Shaping a Minibinder Against a Bacterial Toxin

The surface this binder covers is a mostly helical patch on a bacterial toxin, where aromatic and aliphatic side chains lie beside acidic glutamates. The binder has 79 residues and combines helices with short strands.

The target sequence: MTKKCNYSFSAEKNYKLISERKVSFEEIISVIESNCLLDIIEHPNPNKYSEQKMYIVKFNEYAYLVPFISEVDRAVFLKTIIPRHKATQKYLKIGKSNEK

The starting binder: SLLAEVFRAFYAENAPGFSVTPEPDGGAVVRPRSDPDLAFRYSRREVRRFVRLILADPGPSPALKELAEAALAEDDDDQ

Modelled complex:
């Protein structure tokens, strides 16, 4: 009787993400299901995207923002996967080491 | 089915961290190799739609596009 979120996504969007960004919803969900989520944050533009949240997910040594919508019955729709350099620096401490 | 084989070939070229198991009804199951307890099921219709995207996109390899064309021709009724 353990309940987990039921993830869904657009197959068409997944095709584009795989083709253009080399990352898939399946990979992201696998990370989330393994309790390897880095963070959950509110959408940074609340005036346009109220009620949307974003997963922060590590994959391939990079951090990704994954906007999602929560629905009833633990349904979660993943909208897209955005590679984010600033999130990579913040959450993975990877990037330029420019210390004097 | 040939559709599901194209679907598997796409993942092999683009997302090799996943295995794809074609199903008898023309659908497929995608599993991460690192956690095969997860399963992402695609219906025949979803697989067909994905294969049409492969054919329409200029990016996929010519071999994959030839396979996609053949798979759609075999799957479609005479339209």
């Amino acid at each position: 009787m353990t309940k987990k979120c039921n993830y869904s996504f657009s197959a068409e969007k997944n095709y584009k993400l795989i083709s253009e960004r080399k990352v898939s919803f399946e990979e992201i969900i696998s990370v989330i299901e393994s309790n390897c989520l880095l963070d959950i944050i509110e959408h940074p533009n609340p005036n346009k995207y109220s009620e949307q949240k974003m997963y922060i997910v590590k994959f391939n040594e990079y951090a990704y923002l994954v906007p999602f919508i929560s629905e009833v019955d633990r349904a979660v729709f993943l909208k897209t996967i955005i590679p984010r350099h600033k999130a990579t620096q913040k959450y993975l401490k990877i990037g330029k080491s420019n210390e004097k | 089915s040939l559709l599901a084989e194209v679907f598997r070939a796409f993942y092999a070229e683009n997302a090799p961290g996943f295995s794809v198991t074609p199903e008898p009804d023309g659908g497929a199951v995608v599993r991460p190799r690192s956690d095969p307890d997860l399963a992402f099921r695609y219906s025949r219709r979803e697989v067909r739609r994905f294969v049409r995207l492969i054919l329409a996109d200029p990016g996929p390899s010519p071999a994959l596009k030839e396979l996609a064309e053949a798979a759609l021709a075999e799957d479609d009724d005479d339209q």

All structures and binding effects here are computed, and none is measured. Each round edits the working design, the best so far, and is judged against it. Positions in the questions belong to the binder.

At the start, binder F10, F50, L53, I54 and D57 gather around target Y15. Binder Y11, F18, F40 and Y42 surround target E26, and binder L38 reaches target S30 and E33.

Round 1. Is a variant with F to V at position 40 and F to I at position 50 affinity-enhancing, affinity-reducing or neutral?

Prediction: About neutral, so the working design stays. On the third strand, V40 keeps target E26 and trades I29 for F9, while binder L38 picks up I29. In the second helix, I50 retains target Y15 and adds A11. Smaller hydrophobic side chains apparently cover this surface about as well as the rings.

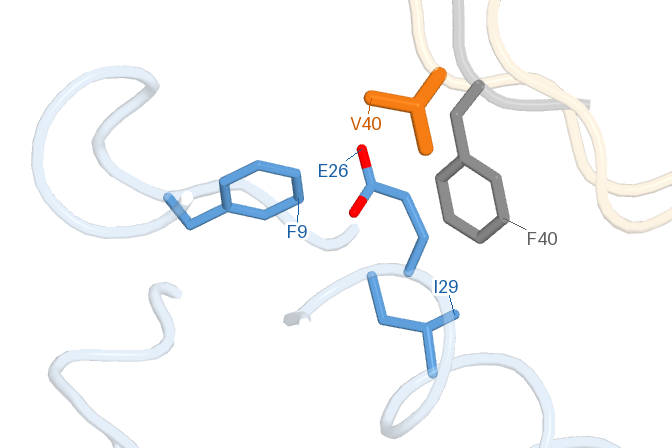
F to V at binder position 40 beside target F9, E26 and I29, with the old side chain gray, the new one orange and target residues blue. Only one of the repeated predictions is pictured each time, with dashes for its possible hydrogen bonds; the description keeps to bonds found in a majority of the models.

Round 2. Is the interaction likely to be reinforced by L to A at position 53, I to M at position 54 and L to A at position 67?

Prediction: Yes, likely reinforced, and all three edits carry forward. In the second helix, A53 still meets target E12 and Y15, and M54 still meets Y15. Position 67, in the third helix, has no lasting target contact in either form. Binder F50 now also reaches target I18. A smaller residue beside a flexible methionine may let the helix settle better, though no edit is tested alone.

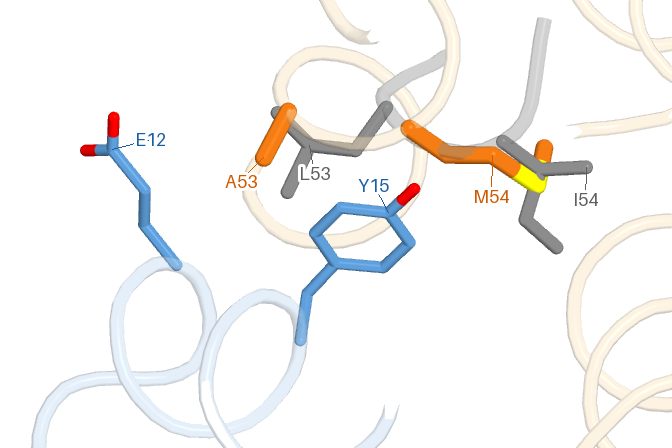
L to A at position 53 and I to M at position 54, with target E12 and Y15.

Round 3. Which binds more tightly, the working design or a variant with P to A at position 60 and K to R at position 65?

Prediction: The variant, which becomes the working design. Loop position 60 only grazes target Y15 before and after, and position 65, in the third helix, stays clear of the target. Removing proline may relax the loop, but the contacts do not explain the gain.

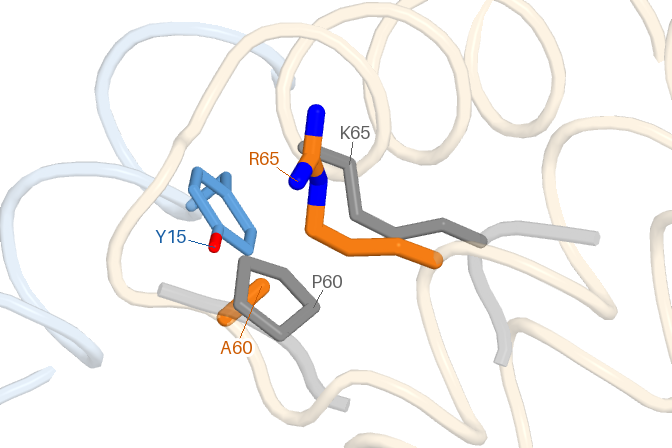
P to A at position 60 and K to R at position 65, with target Y15.

Round 4. Do Y to E at position 11, L to F at position 38 and A to K at position 60 make a better binder?

Prediction: No, a worse one, and the edits are dropped. Binder Y11, in the first helix, hydrogen-bonds to target N14 and E26 and lies against I18. E11 gives this up and puts a negative charge near E26, a plausible source of repulsion. The variant loses even though F38 spreads from target S30 onto K3, I29 and E33, and K60 hydrogen-bonds to target Y15.

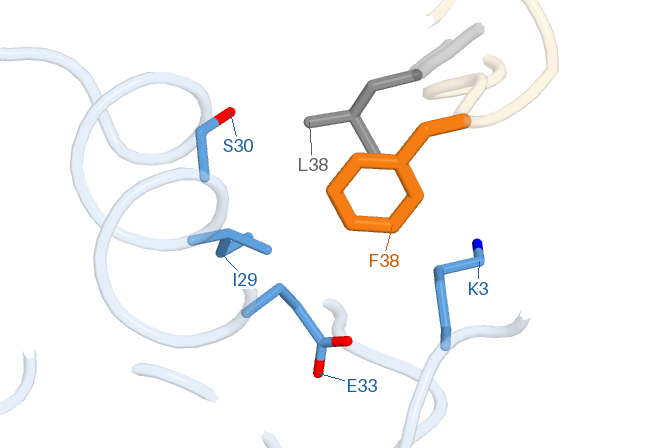
L to F at position 38, with target K3, I29, S30 and E33.

Round 5. Do N to S at position 14 and F to Y at position 50 do anything to binding?

Prediction: Yes, they weaken it greatly and are set aside. Position 14, in the first helix, only brushes target I18 either way. Y50 keeps target A11 and Y15 but exchanges I18 for N14. Binder V30 also loses target E26, and binder Y42 loses target A11. The added hydroxyl may fit poorly in this largely nonpolar spot, although the serine could share the blame.

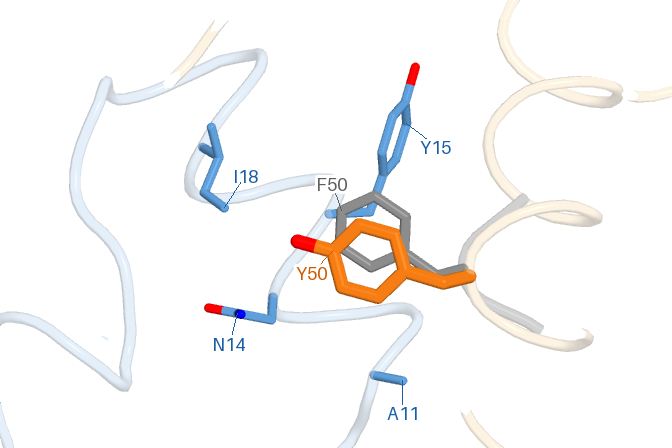
F to Y at position 50, with target A11, N14, Y15 and I18.

Round 6. How should we classify F to W at position 18, F to M at position 40 and F to Y at position 50?

Prediction: Strongly affinity-reducing, so none is kept. In the working design, F18 on the first strand covers target E26 and E27, F40 covers E26 and I29, and F50 covers A11, Y15 and I18. The variant has no reliable placement on the target, so its contacts cannot be read. Y50 again accompanies a large loss, but again with other edits.

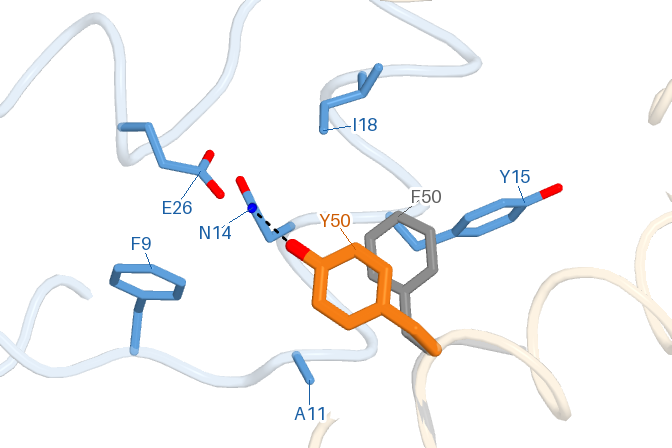
F to Y at position 50, with target F9, A11, N14, Y15, I18 and E26.

Round 7. Are Y to F at position 42 and A to Y at position 60 likely to reinforce the interaction?

Prediction: No, they likely undermine it severely and are dropped. Y42, on the third strand, rests on target F9 and A11 and hydrogen-bonds to target N14 and E26. F42 touches F9 and E26 but has no hydroxyl to make those bonds. Y60 skims target Y15 just as alanine does, so the missing hydroxyl is the likelier cause.

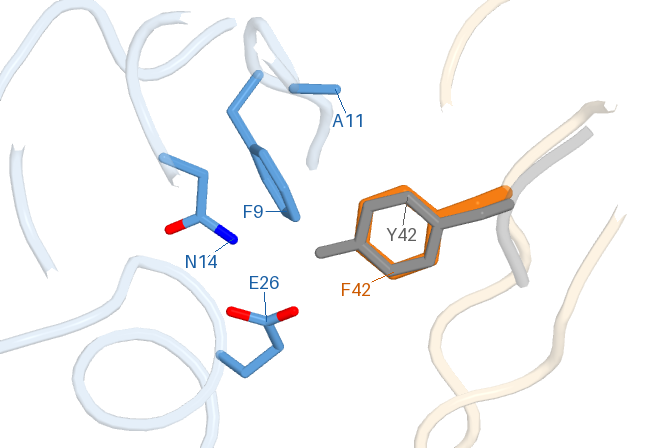
Y to F at position 42, with target F9, A11, N14 and E26.

Round 8. Which holds the target more tightly, the working design or a variant with F to M at position 10, V to R at position 30 and F to T at position 50?

Prediction: The working design, by far, and it stays. The variant finds no trustworthy binding arrangement. It removes the rings of F10 and F50 from target Y15 and I18, and puts a long, charged residue on the second strand where V30 meets target E26. Arginine might seem a natural partner for that glutamate, but it does not rescue this combination.

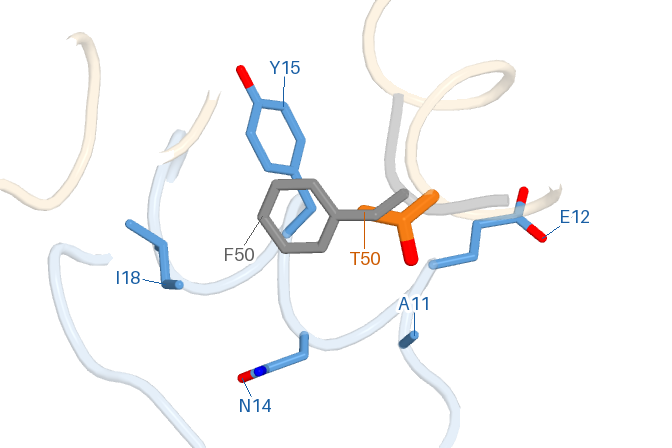
F to T at position 50, with target A11, E12, N14, Y15 and I18.

Round 9. Is the binder better with F to I at position 18 and M to F at position 54?

Prediction: No, it is much worse, and neither edit stays. Isoleucine at binder position 18 keeps target E27 but loses E26, and binder Y11 stops packing against E26 too. F54 meets target Y15 as methionine does. Binder P32 and L38 gain target S30 and I29 respectively, but thinner cover over E26 may matter more.

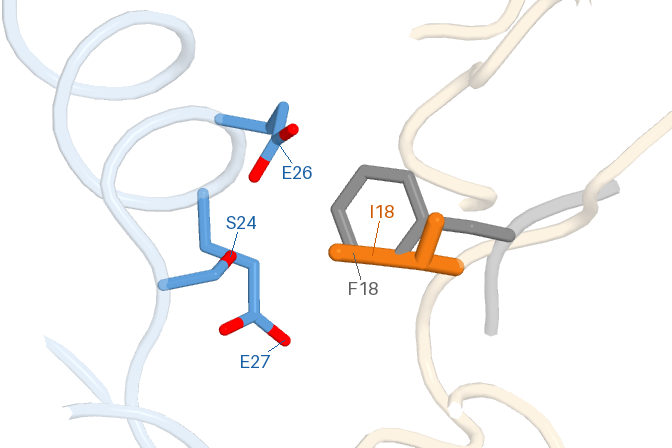
F to I at position 18, with target S24, E26 and E27.

Round 10. Is binding affected at all by F to Q at position 10, Y to R at position 11 and F to M at position 50?

Prediction: Yes, it is much weaker, so the working design stands. In the first helix, Q10 keeps target Y15 but loses I18. R11 forms a salt bridge with target E26 in place of tyrosine's hydrogen bonds to N14 and E26. M50 retains only target A11. The salt bridge and a new hydrogen bond from binder D57 to target S19 seem poor compensation for the lost aromatic packing.

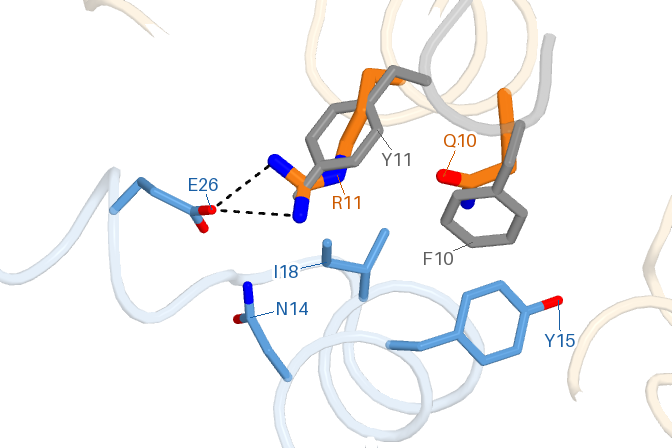
Y to R at position 11 and F to Q at position 10, with target N14, Y15, I18 and E26.

Round 11. Do F to L at position 10 and L to P at position 38 enhance affinity, reduce it or leave it unchanged?

Prediction: They reduce it sharply and are discarded. L10 reaches target Y15 but not I18, so being hydrophobic may not suffice here. In its loop, P38 only brushes target S30 and E33, whereas leucine sits against S30. Binder Y11 also loses its hydrogen bond to target N14. Either edit could be responsible.

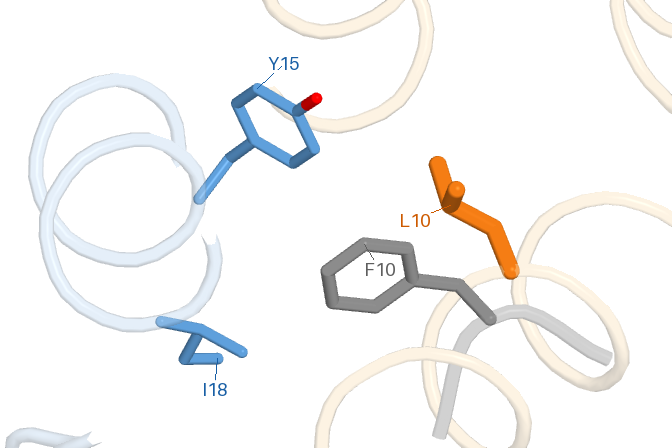
F to L at position 10, with target Y15 and I18.

Round 12. Are A to L at position 53 and A to R at position 56 likely to strengthen the interaction?

Prediction: No, they likely weaken it a great deal, and both alanines stay. L53 touches target E12 and Y15 just as alanine does, and position 56, in the same helix, makes no lasting target contact either way. The contacts do not explain the loss. Together with round 2, it suggests a preference for a small residue at 53, though neither round isolates that edit.

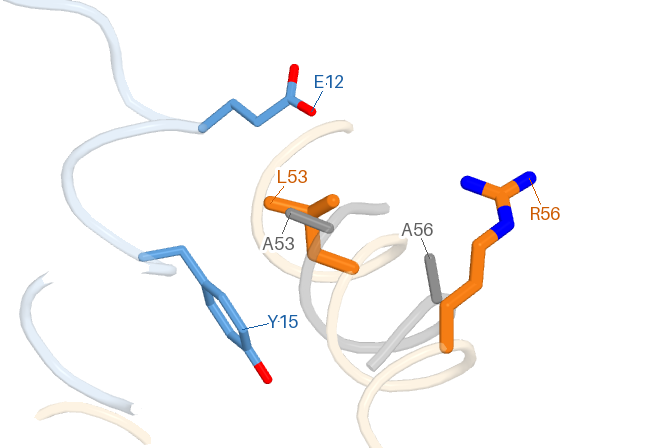
A to L at position 53 and A to R at position 56, with target E12 and Y15.

Round 13. Which is the tighter binder, the working design or a variant with V to K at position 30 and F to H at position 50?

Prediction: The working design, by a wide margin, so nothing changes. The variant cannot be placed on the target with confidence. Lysine replaces a compact side chain next to target E26, and histidine brings a polar ring to where F50 meets target A11, Y15 and I18. Both sites may prefer nonpolar residues.

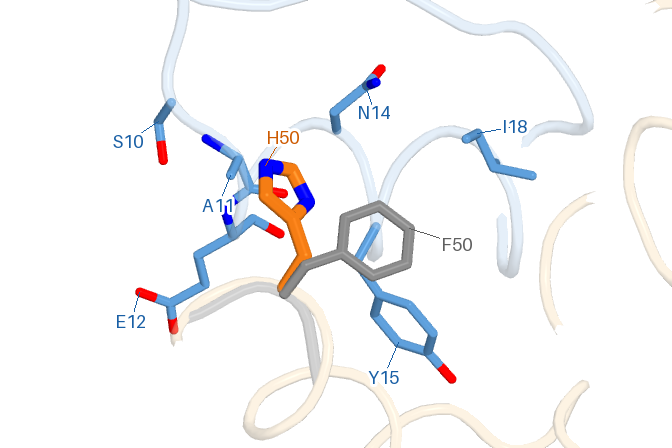
F to H at position 50, with the variant laid onto the earlier design's pose beside target S10, A11, E12, N14, Y15 and I18.

Round 14. Do A to L at position 15 and E to R at position 66 improve the binder?

Prediction: Yes, they do, and both carry forward. Binder A15, in the loop after the first helix, makes no lasting target contact, whereas L15 reaches target I18 and S24. Binder Y11 meanwhile gives up target I18, and binder V30 eases off E26. Position 66, in the third helix, stays away from the target. The added hydrophobic cover is the more visible explanation, although the charge reversal may contribute.

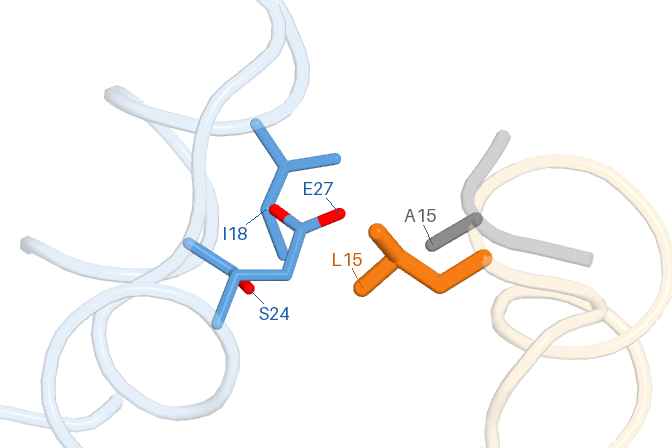
A to L at position 15, with target I18, S24 and E27.

Round 15. Does binding change with N to I at position 14, F to Y at position 40 and E to L at position 46?

Prediction: Yes, it becomes far weaker, and the edits are dropped. I14 gains packing against target I18 and K22. Y40 keeps target E26 and I29 and adds hydrogen bonds to the backbone of E26 and S30. Position 46, in the second helix, still only grazes target A11, and binder R49 gains a salt bridge to target E12. However, binder Y11, L15 and Y42 lose packing against target E26, S24 and A11 respectively. The new contacts may come at the expense of the existing fit.

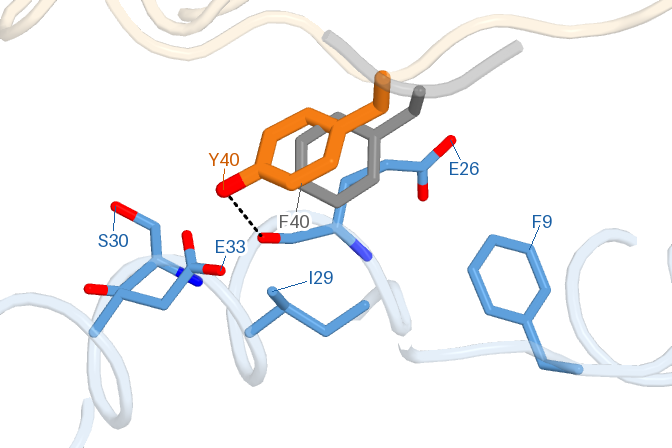
F to Y at position 40, with target F9, E26, I29, S30 and E33.

Round 16. Where does a variant with V to Y at position 30, L to A at position 38 and M to N at position 54 fall: affinity-enhancing, affinity-reducing or neutral?

Prediction: Strongly affinity-reducing, so the working design is retained. No dependable bound structure emerges. Tyrosine may crowd the spot where V30 skims target E26, alanine offers target S30 less surface than leucine, and asparagine puts a polar group where methionine lies against target Y15. Their effects cannot be separated.

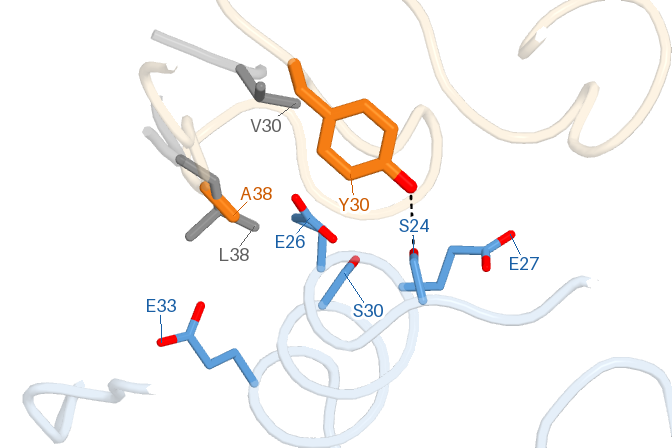
V to Y at position 30 and L to A at position 38, with target S24, E26, E27, S30 and E33.

The best design overall comes from round 14 and is predicted to bind far better than the start, with a confidently modelled interface. It carries L15, A53, M54, A60, R65, R66 and A67.

Its sequence: SLLAEVFRAFYAENLPGFSVTPEPDGGAVVRPRSDPDLAFRYSRREVRRFVRAMLADPGASPALRRAAEAALAEDDDDQ

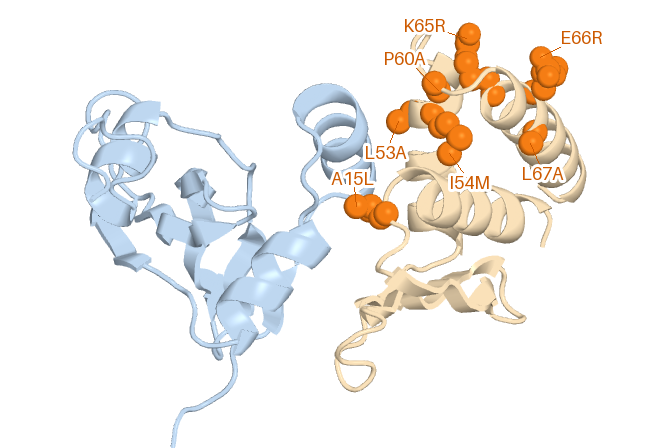
The final complex, with the target pale blue, the binder pale orange and side chains that differ from the start shown as orange spheres.

What does this target want from a binder? Around target Y15 and I18, the predictions favor nonpolar cover from binder F10 and F50, with L15 extending it toward target S24. Small A53 and flexible M54 flank target Y15, and binder D57 hydrogen-bonds to it. Around target E26, they favor tyrosines at binder positions 11 and 42, whose hydroxyls bond to the glutamate, with F18 and F40 packed alongside and L38 resting on target S30. Valine at 40 with isoleucine at 50 is tolerated in the starting design.

The predictions disfavor a negative charge facing target E26, removal of the hydroxyl at binder position 42, replacement of binder F10 or F18, polar residues at 50, and large or charged residues at 30. Extra hydrogen bonds or salt bridges do not appear to repay disturbed packing. Because every round combines edits, these preferences for individual positions remain inferences.